# Nanobody mutations against ribosomal protein uL29

The target is large ribosomal subunit protein uL29 from Myxococcota: MKPEDIRGNTVEELAVLEGDLRRRLWKARFDNHTNQLDDTSTIQKLRRDLARVKTILTERRVEAANKE

The starting nanobody, numbered sequentially along its chain: QVQLQESGGGLVQAGGSLRLSCAASGRTIEDYVMGWFRQAPGKEREFVATILPTGVPLYYTDSVKGRFTISRDNAKNTVYLQMNSLKPDDTAVYYCAASSDPLRSLREPEGYDYWGQGTQVTVSS

Predicted starting complex, target first:
Amino acid sequence: MKPEDIRGNTVEELAVLEGDLRRRLWKARFDNHTNQLDDTSTIQKLRRDLARVKTILTERRVEAANKE
Amino acid sequence: QVQLQESGGGLVQAGGSLRLSCAASGRTIEDYVMGWFRQAPGKEREFVATILPTGVPLYYTDSVKGRFTISRDNAKNTVYLQMNSLKPDDTAVYYCAASSDPLRSLREPEGYDYWGQGTQVTVSS
């Protein structure tokens, strides 16, 4: 998996992806709390994916601010 | 492990509509990114659309925007492609695909782990 694949997305696409990851992370945490999550590594993966998307979004905001 | 089977293809006149279905088995697709690709004779497999696990469409190729809609029903373990205003250029074998990683290159075949056998769509002028 190449990190640059994510960076090929627009800000709008990244925001949609962030929203999806946040909903899935909430679901995974809920399932874990009710002992319905079979693979607890799911939460760690979702947290990592969400952090990467948020980092790229922050970089885009900084880039936009510097160009104004 | 994930088996995908497309259906709903056929012959339709230009301007018509078809709805393709992709039934999954072996595992639930609720955590998978799902996509549609198509391949016309003599051409490479072309990206059509991608939908995120929670049911939000992420990408459409430009030539289908406004005409095709990707959707999913996780309770039925099924993904759909509603194709409206069909054109002869839409003639192809349509493939359903699944990816476990939404951060991959989802506009490329390499971003997907599992593939269906394809269903033929033919649009006559």

All structures and outcomes here are computed predictions, not experimental measurements.

## Contacts near the target's N-terminus

The first trial is Tyr59→Phe in the binder's CDR2, where the tyrosine hydrogen-bonds to target Asn9 and rests against Glu13. Predicted affinity is lower. The variant has no reliable docked position, and since phenylalanine lacks only the hydroxyl, that group probably helps anchor the loop.

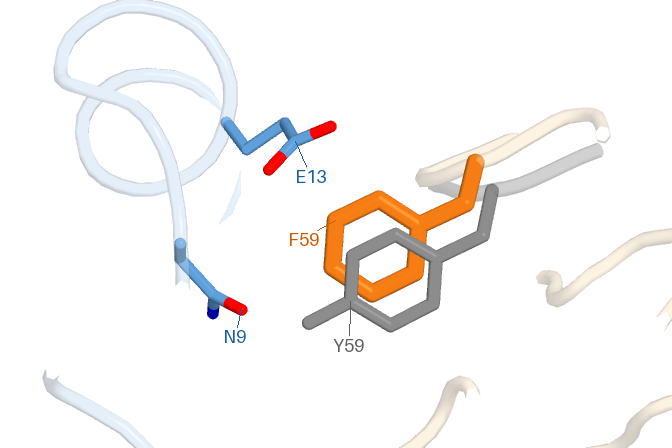
Tyr59→Phe beside Asn9 and Glu13, with the old side chain gray, the new one orange and target residues blue. In every panel, a dashed line is a polar contact in that particular model; the discussion ignores those that don't recur across predictions.

Leu103→Pro changes a CDR3 residue nestled among target Met1, Ile6, Leu17 and Asp49. It is predicted to be severely damaging. The binder's placement becomes uncertain; proline likely fills this largely hydrophobic pocket poorly and may distort the loop.

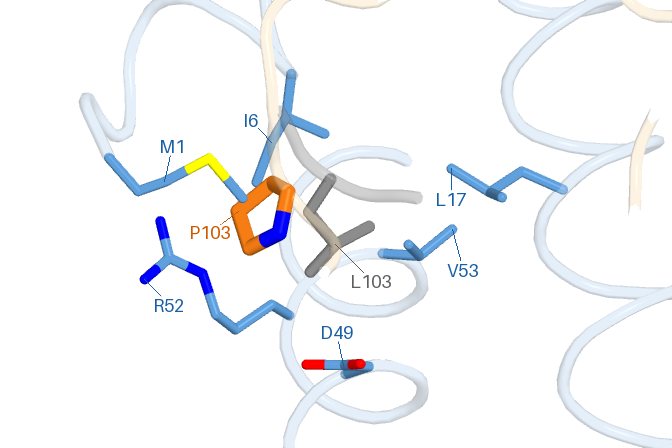
Leu103→Pro, overlaid on the baseline pose, near Met1, Ile6, Leu17 and Asp49.

Arg107→Met replaces the binder's salt-bridge partner for target Glu13. Computed binding goes down, and no clear pose emerges. Methionine is long and flexible too, which suggests that the charge is what counts.

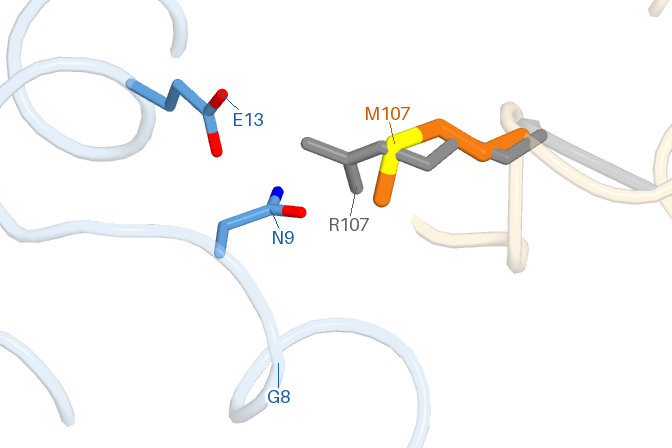
Arg107→Met near target Gly8, Asn9 and Glu13.

Leu103→Ile revisits the contact with target Met1, Ile6, Leu17 and Asp49. The predicted effect is negative, with the docking again uncertain. Isoleucine is just as hydrophobic but branches closer to the backbone, so the pocket appears sensitive to shape.

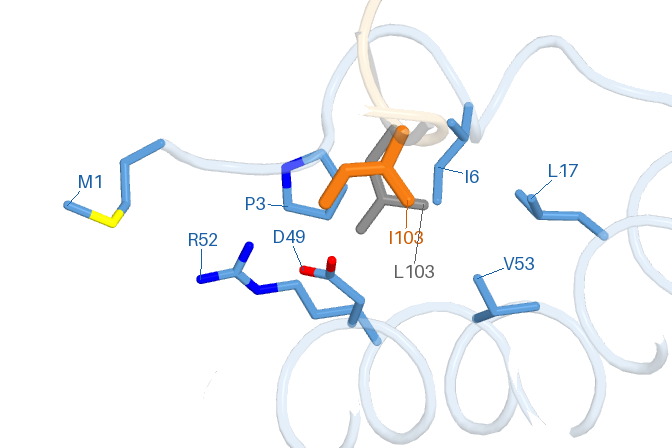
Leu103→Ile among target Met1, Ile6, Leu17 and Asp49.

Arg107→Gly removes the side chain that pairs with target Glu13. This variant is predicted to bind far more weakly, and it cannot be placed reliably. Glycine loses the charge, as methionine does, and may also loosen the loop.

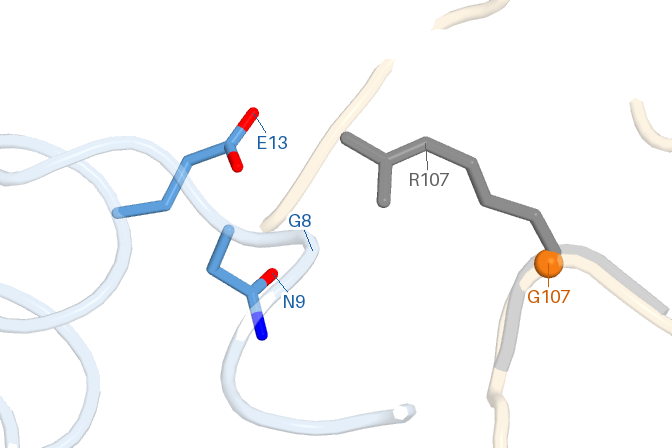
Arg107→Gly, overlaid on the baseline pose, near target Asn9 and Glu13.

## Around Val16, Asp5 and Asn9

Val56→Pro alters a CDR2 residue lying against target Val16. It is predicted to be advantageous and becomes the baseline. Proline keeps the Val16 contact, while binder Ser105 sits less snugly against target Asp5. The contacts don't explain the gain, though a stiffer loop might.

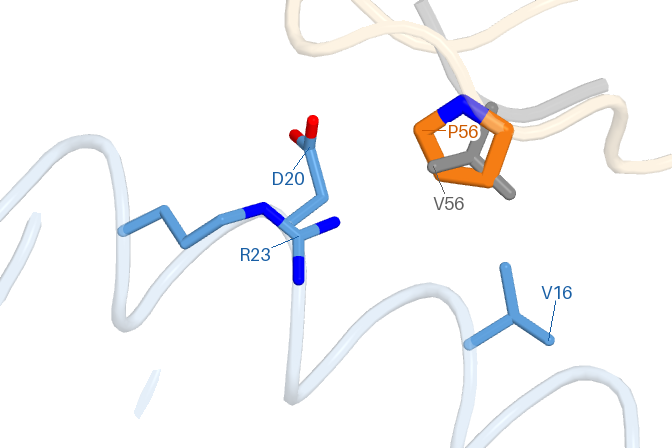
Val56→Pro near target Val16, Asp20 and Arg23.

Next comes Ser105→Tyr, at a CDR3 serine that hydrogen-bonds to target Asp5. Predicted affinity falls below the baseline. Tyrosine only grazes Asp5, so its ring presumably holds the hydroxyl in the wrong place for that bond.

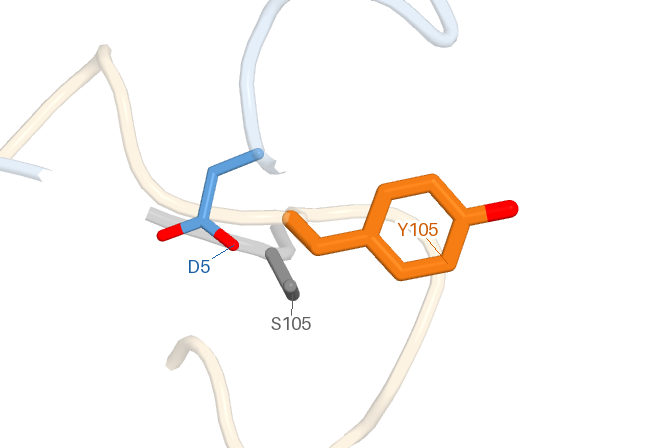
Ser105→Tyr beside target Asp5.

Tyr59→Phe is tried again, now alongside Pro56, with the tyrosine still bonded to target Asn9 and touching Glu13. Computed binding drops sharply. Once more the pose is undefined, strengthening the case for the hydroxyl.

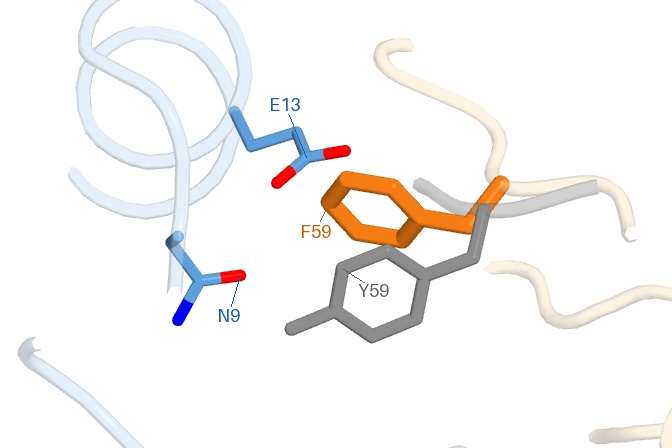
Tyr59→Phe, overlaid on the baseline pose, beside target Asn9 and Glu13.

Pro57→Val changes a binder residue that only brushes target Val16. The predicted effect is positive, and Val57 joins the baseline. Valine is no more involved with Val16, but binder Asp31 gains a salt bridge and a backbone hydrogen bond to target Arg24. The benefit seems indirect, perhaps because separating two consecutive prolines lets the loops settle differently.

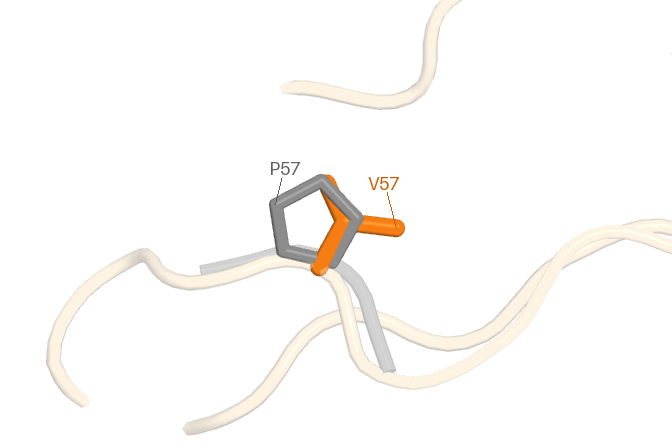
Pro57→Val, with no target residue close enough to be drawn.

## The helix face from Val16 to Lys27

Leu52→Phe enlarges a binder side chain seated against target Val16, Leu17 and Asp20. Predicted affinity is much lower. No dependable pose remains, plausibly because the rigid ring cannot fit where leucine does.

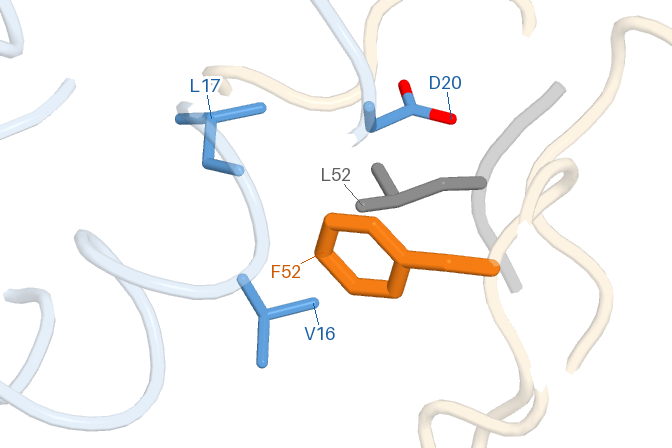
Leu52→Phe against target Val16, Leu17 and Asp20.

With Pro53→Lys, the mutation falls on a binder residue that leans on target Arg24. It is predicted to be very damaging. Lysine still touches Arg24 but brings a like charge close to it. The binder's Asp31 loses its bonds to that arginine, and Leu103 loses a contact with target Arg52. Repulsion is a likely cause, possibly compounded by the loss of proline's rigidity.

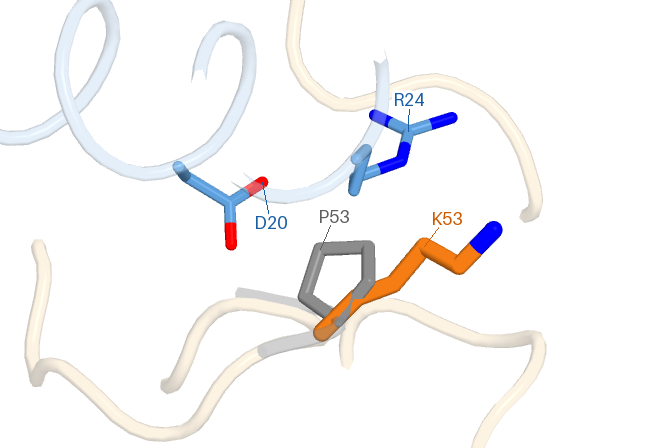
Pro53→Lys near target Asp20 and Arg24.

Thr54→Glu replaces a binder residue that hydrogen-bonds to target Asp20 and Arg23 and touches Arg24. The variant is predicted to bind more weakly. Glutamate forms salt bridges with Arg23 and Lys27 and keeps the backbone bond to Asp20, and binder Pro102 gains contact with target Leu17. However, threonine's side-chain hydrogen bond to Asp20 disappears, as do the Asp31–Arg24 bonds and the Leu103–Arg52 contact. The new salt bridges apparently cannot repay those losses, perhaps because they put one acid beside another.

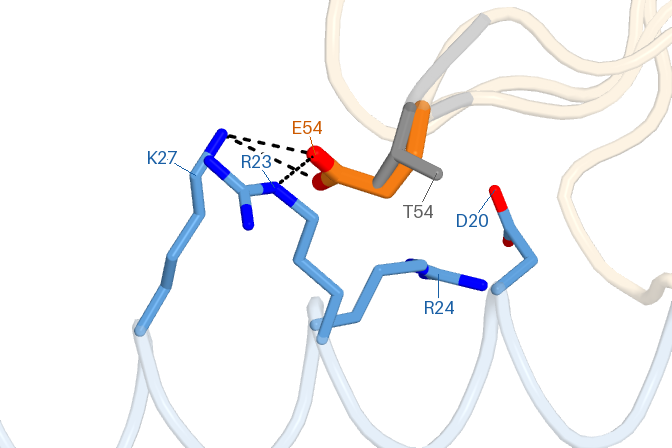
Thr54→Glu among target Asp20, Arg23, Arg24 and Lys27.

## Across the binder's loops

One trial combines Val33→Ala, Pro102→Thr and Ser105→Arg. Binder Val33 has no steady target contact, Pro102 skims Leu17, Leu21 and Arg24, and Ser105 now touches Asp5 only lightly. Computed binding goes up, and all three enter the baseline.

Thr102 hydrogen-bonds to target Arg24, Arg105 forms a salt bridge with Asp5, and Ala33 stays out of steady contact. Binder Glu30 also pairs with target Lys27, and Leu103 reaches Val53, although the Asp31–Arg24 bonds go and Tyr59 fits less closely against Asn9. Turning marginal contacts into polar bonds plausibly helps, but no single mutation can take the credit.

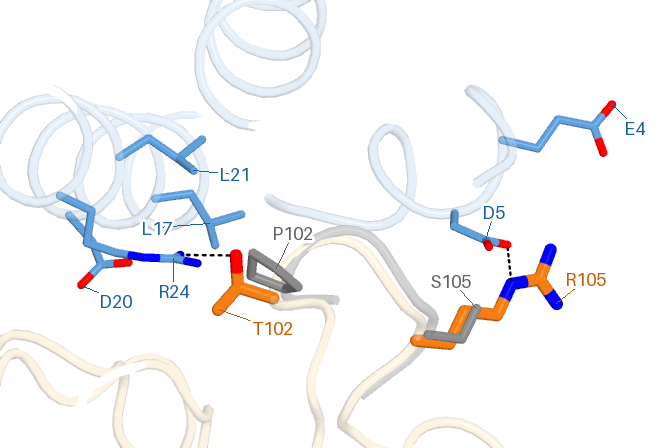
Pro102→Thr and Ser105→Arg, with target Asp5, Leu17, Leu21 and Arg24.

Asp31→Glu, Leu52→Gly and Pro53→Ala arrive together. In the baseline, Asp31 is at the fringe of target Arg24, Leu52 covers Val16, Leu17 and Asp20, and Pro53 rests on Arg24. The predicted effect is strongly negative.

Glu31 makes a salt bridge with Arg24, while Ala53 keeps its Arg24 contact and adds a backbone hydrogen bond to Asp20. Binder Pro56 also meets Asp20, but Gly52 hardly reaches the target and Leu58 loses Glu13. The gap left by Leu52 is a likely culprit, though this trial doesn't isolate it.

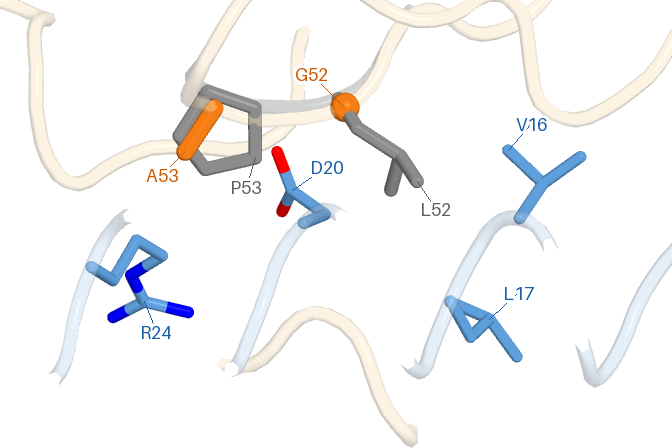
Leu52→Gly and Pro53→Ala, with target Val16, Leu17, Asp20 and Arg24.

Val57→Ile, Leu58→Tyr and Tyr59→Ile change three CDR2 neighbors. Val57 brushes target Val16, Leu58 lies across Glu13, Val16 and Leu17, and Tyr59 bonds to Asn9 and touches Glu13. Together they are predicted to be damaging.

Tyr58 takes over the hydrogen bond to Asn9 but gives up Val16, Ile59 touches only Glu13, and Ile57 remains peripheral. Moving the tyrosine may preserve the polar anchor at the cost of hydrophobic contact, although the three effects cannot be separated.

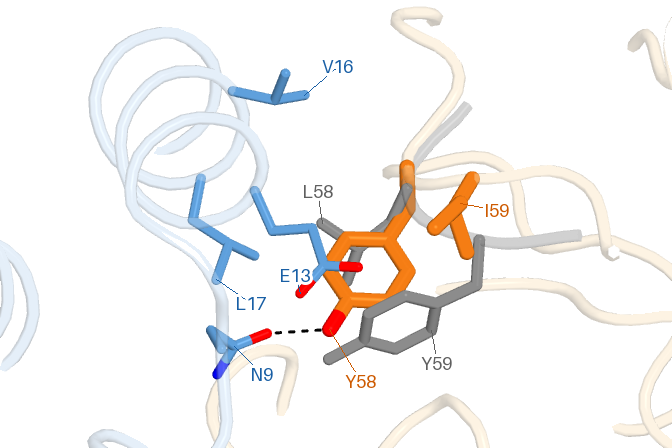
Leu58→Tyr and Tyr59→Ile, with target Asn9, Glu13, Val16 and Leu17.

Leu52→Met, Thr54→Asn and Leu58→Tyr also lie within CDR2. Both leucines contact target Val16 and Leu17, while Thr54 hydrogen-bonds to Asp20 and touches Arg23 and Arg24. Predicted affinity is far lower. The complex has no trustworthy pose, so the cause is unclear, but reshaping three close-fitting side chains may disrupt the loop's seating.

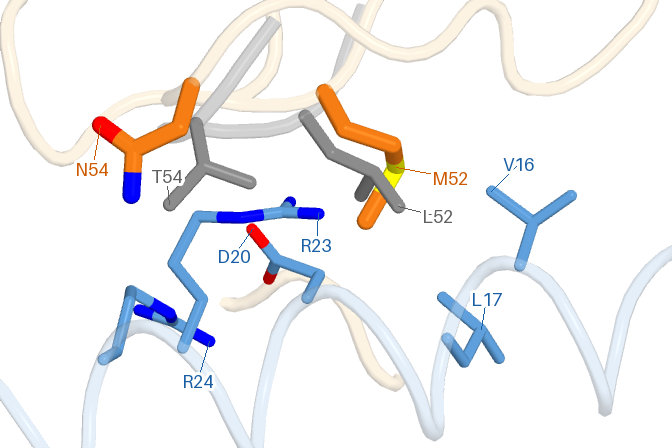
Thr54→Asn and Leu52→Met, with target Val16, Leu17, Asp20, Arg23 and Arg24.

## The resulting design

The best design carries Val33→Ala, Val56→Pro, Pro57→Val, Pro102→Thr and Ser105→Arg. It is predicted to bind far more tightly than the start, with a confidently modelled interface.

Its sequence is: QVQLQESGGGLVQAGGSLRLSCAASGRTIEDYAMGWFRQAPGKEREFVATILPTGPVLYYTDSVKGRFTISRDNAKNTVYLQMNSLKPDDTAVYYCAASSDTLRRLREPEGYDYWGQGTQVTVSS

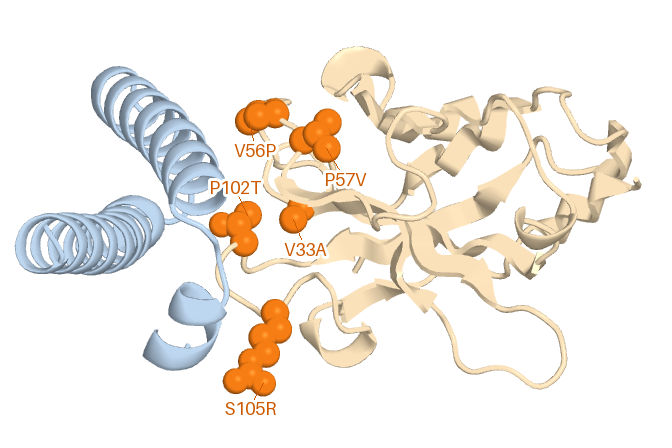
The final complex, with the target pale blue, the binder pale orange and side chains that differ from the start as orange spheres.

## What this target wants

The predictions favor a closely fitted hydrophobic core. Binder Leu52 and Leu58 cover target Val16 and Leu17, Pro56 adds to the Val16 contact, and Leu103 sits among Met1, Ile6, Leu17 and Val53. Valine is preferred to proline at binder position 57, at least after Pro56.

Around that core, they favor well-placed polar partners: the binder's Tyr59 hydroxyl for target Asn9, Thr54 for Asp20, and the positive charge of Arg107 for Glu13. The best design also pairs its Arg105 with Asp5, Thr102 with Arg24 and Glu30 with Lys27, though these contacts appeared together and their separate worth is unknown.

The predictions argue against reshaping Leu52 or Leu103, removing the Tyr59 hydroxyl or the Arg107 charge, putting tyrosine at 105, and replacing Pro53 with a lysine next to target Arg24. They also discourage trading Thr54's hydrogen bond for glutamate's salt bridges: on this surface, a new charge pair may be worth less than the contacts it displaces.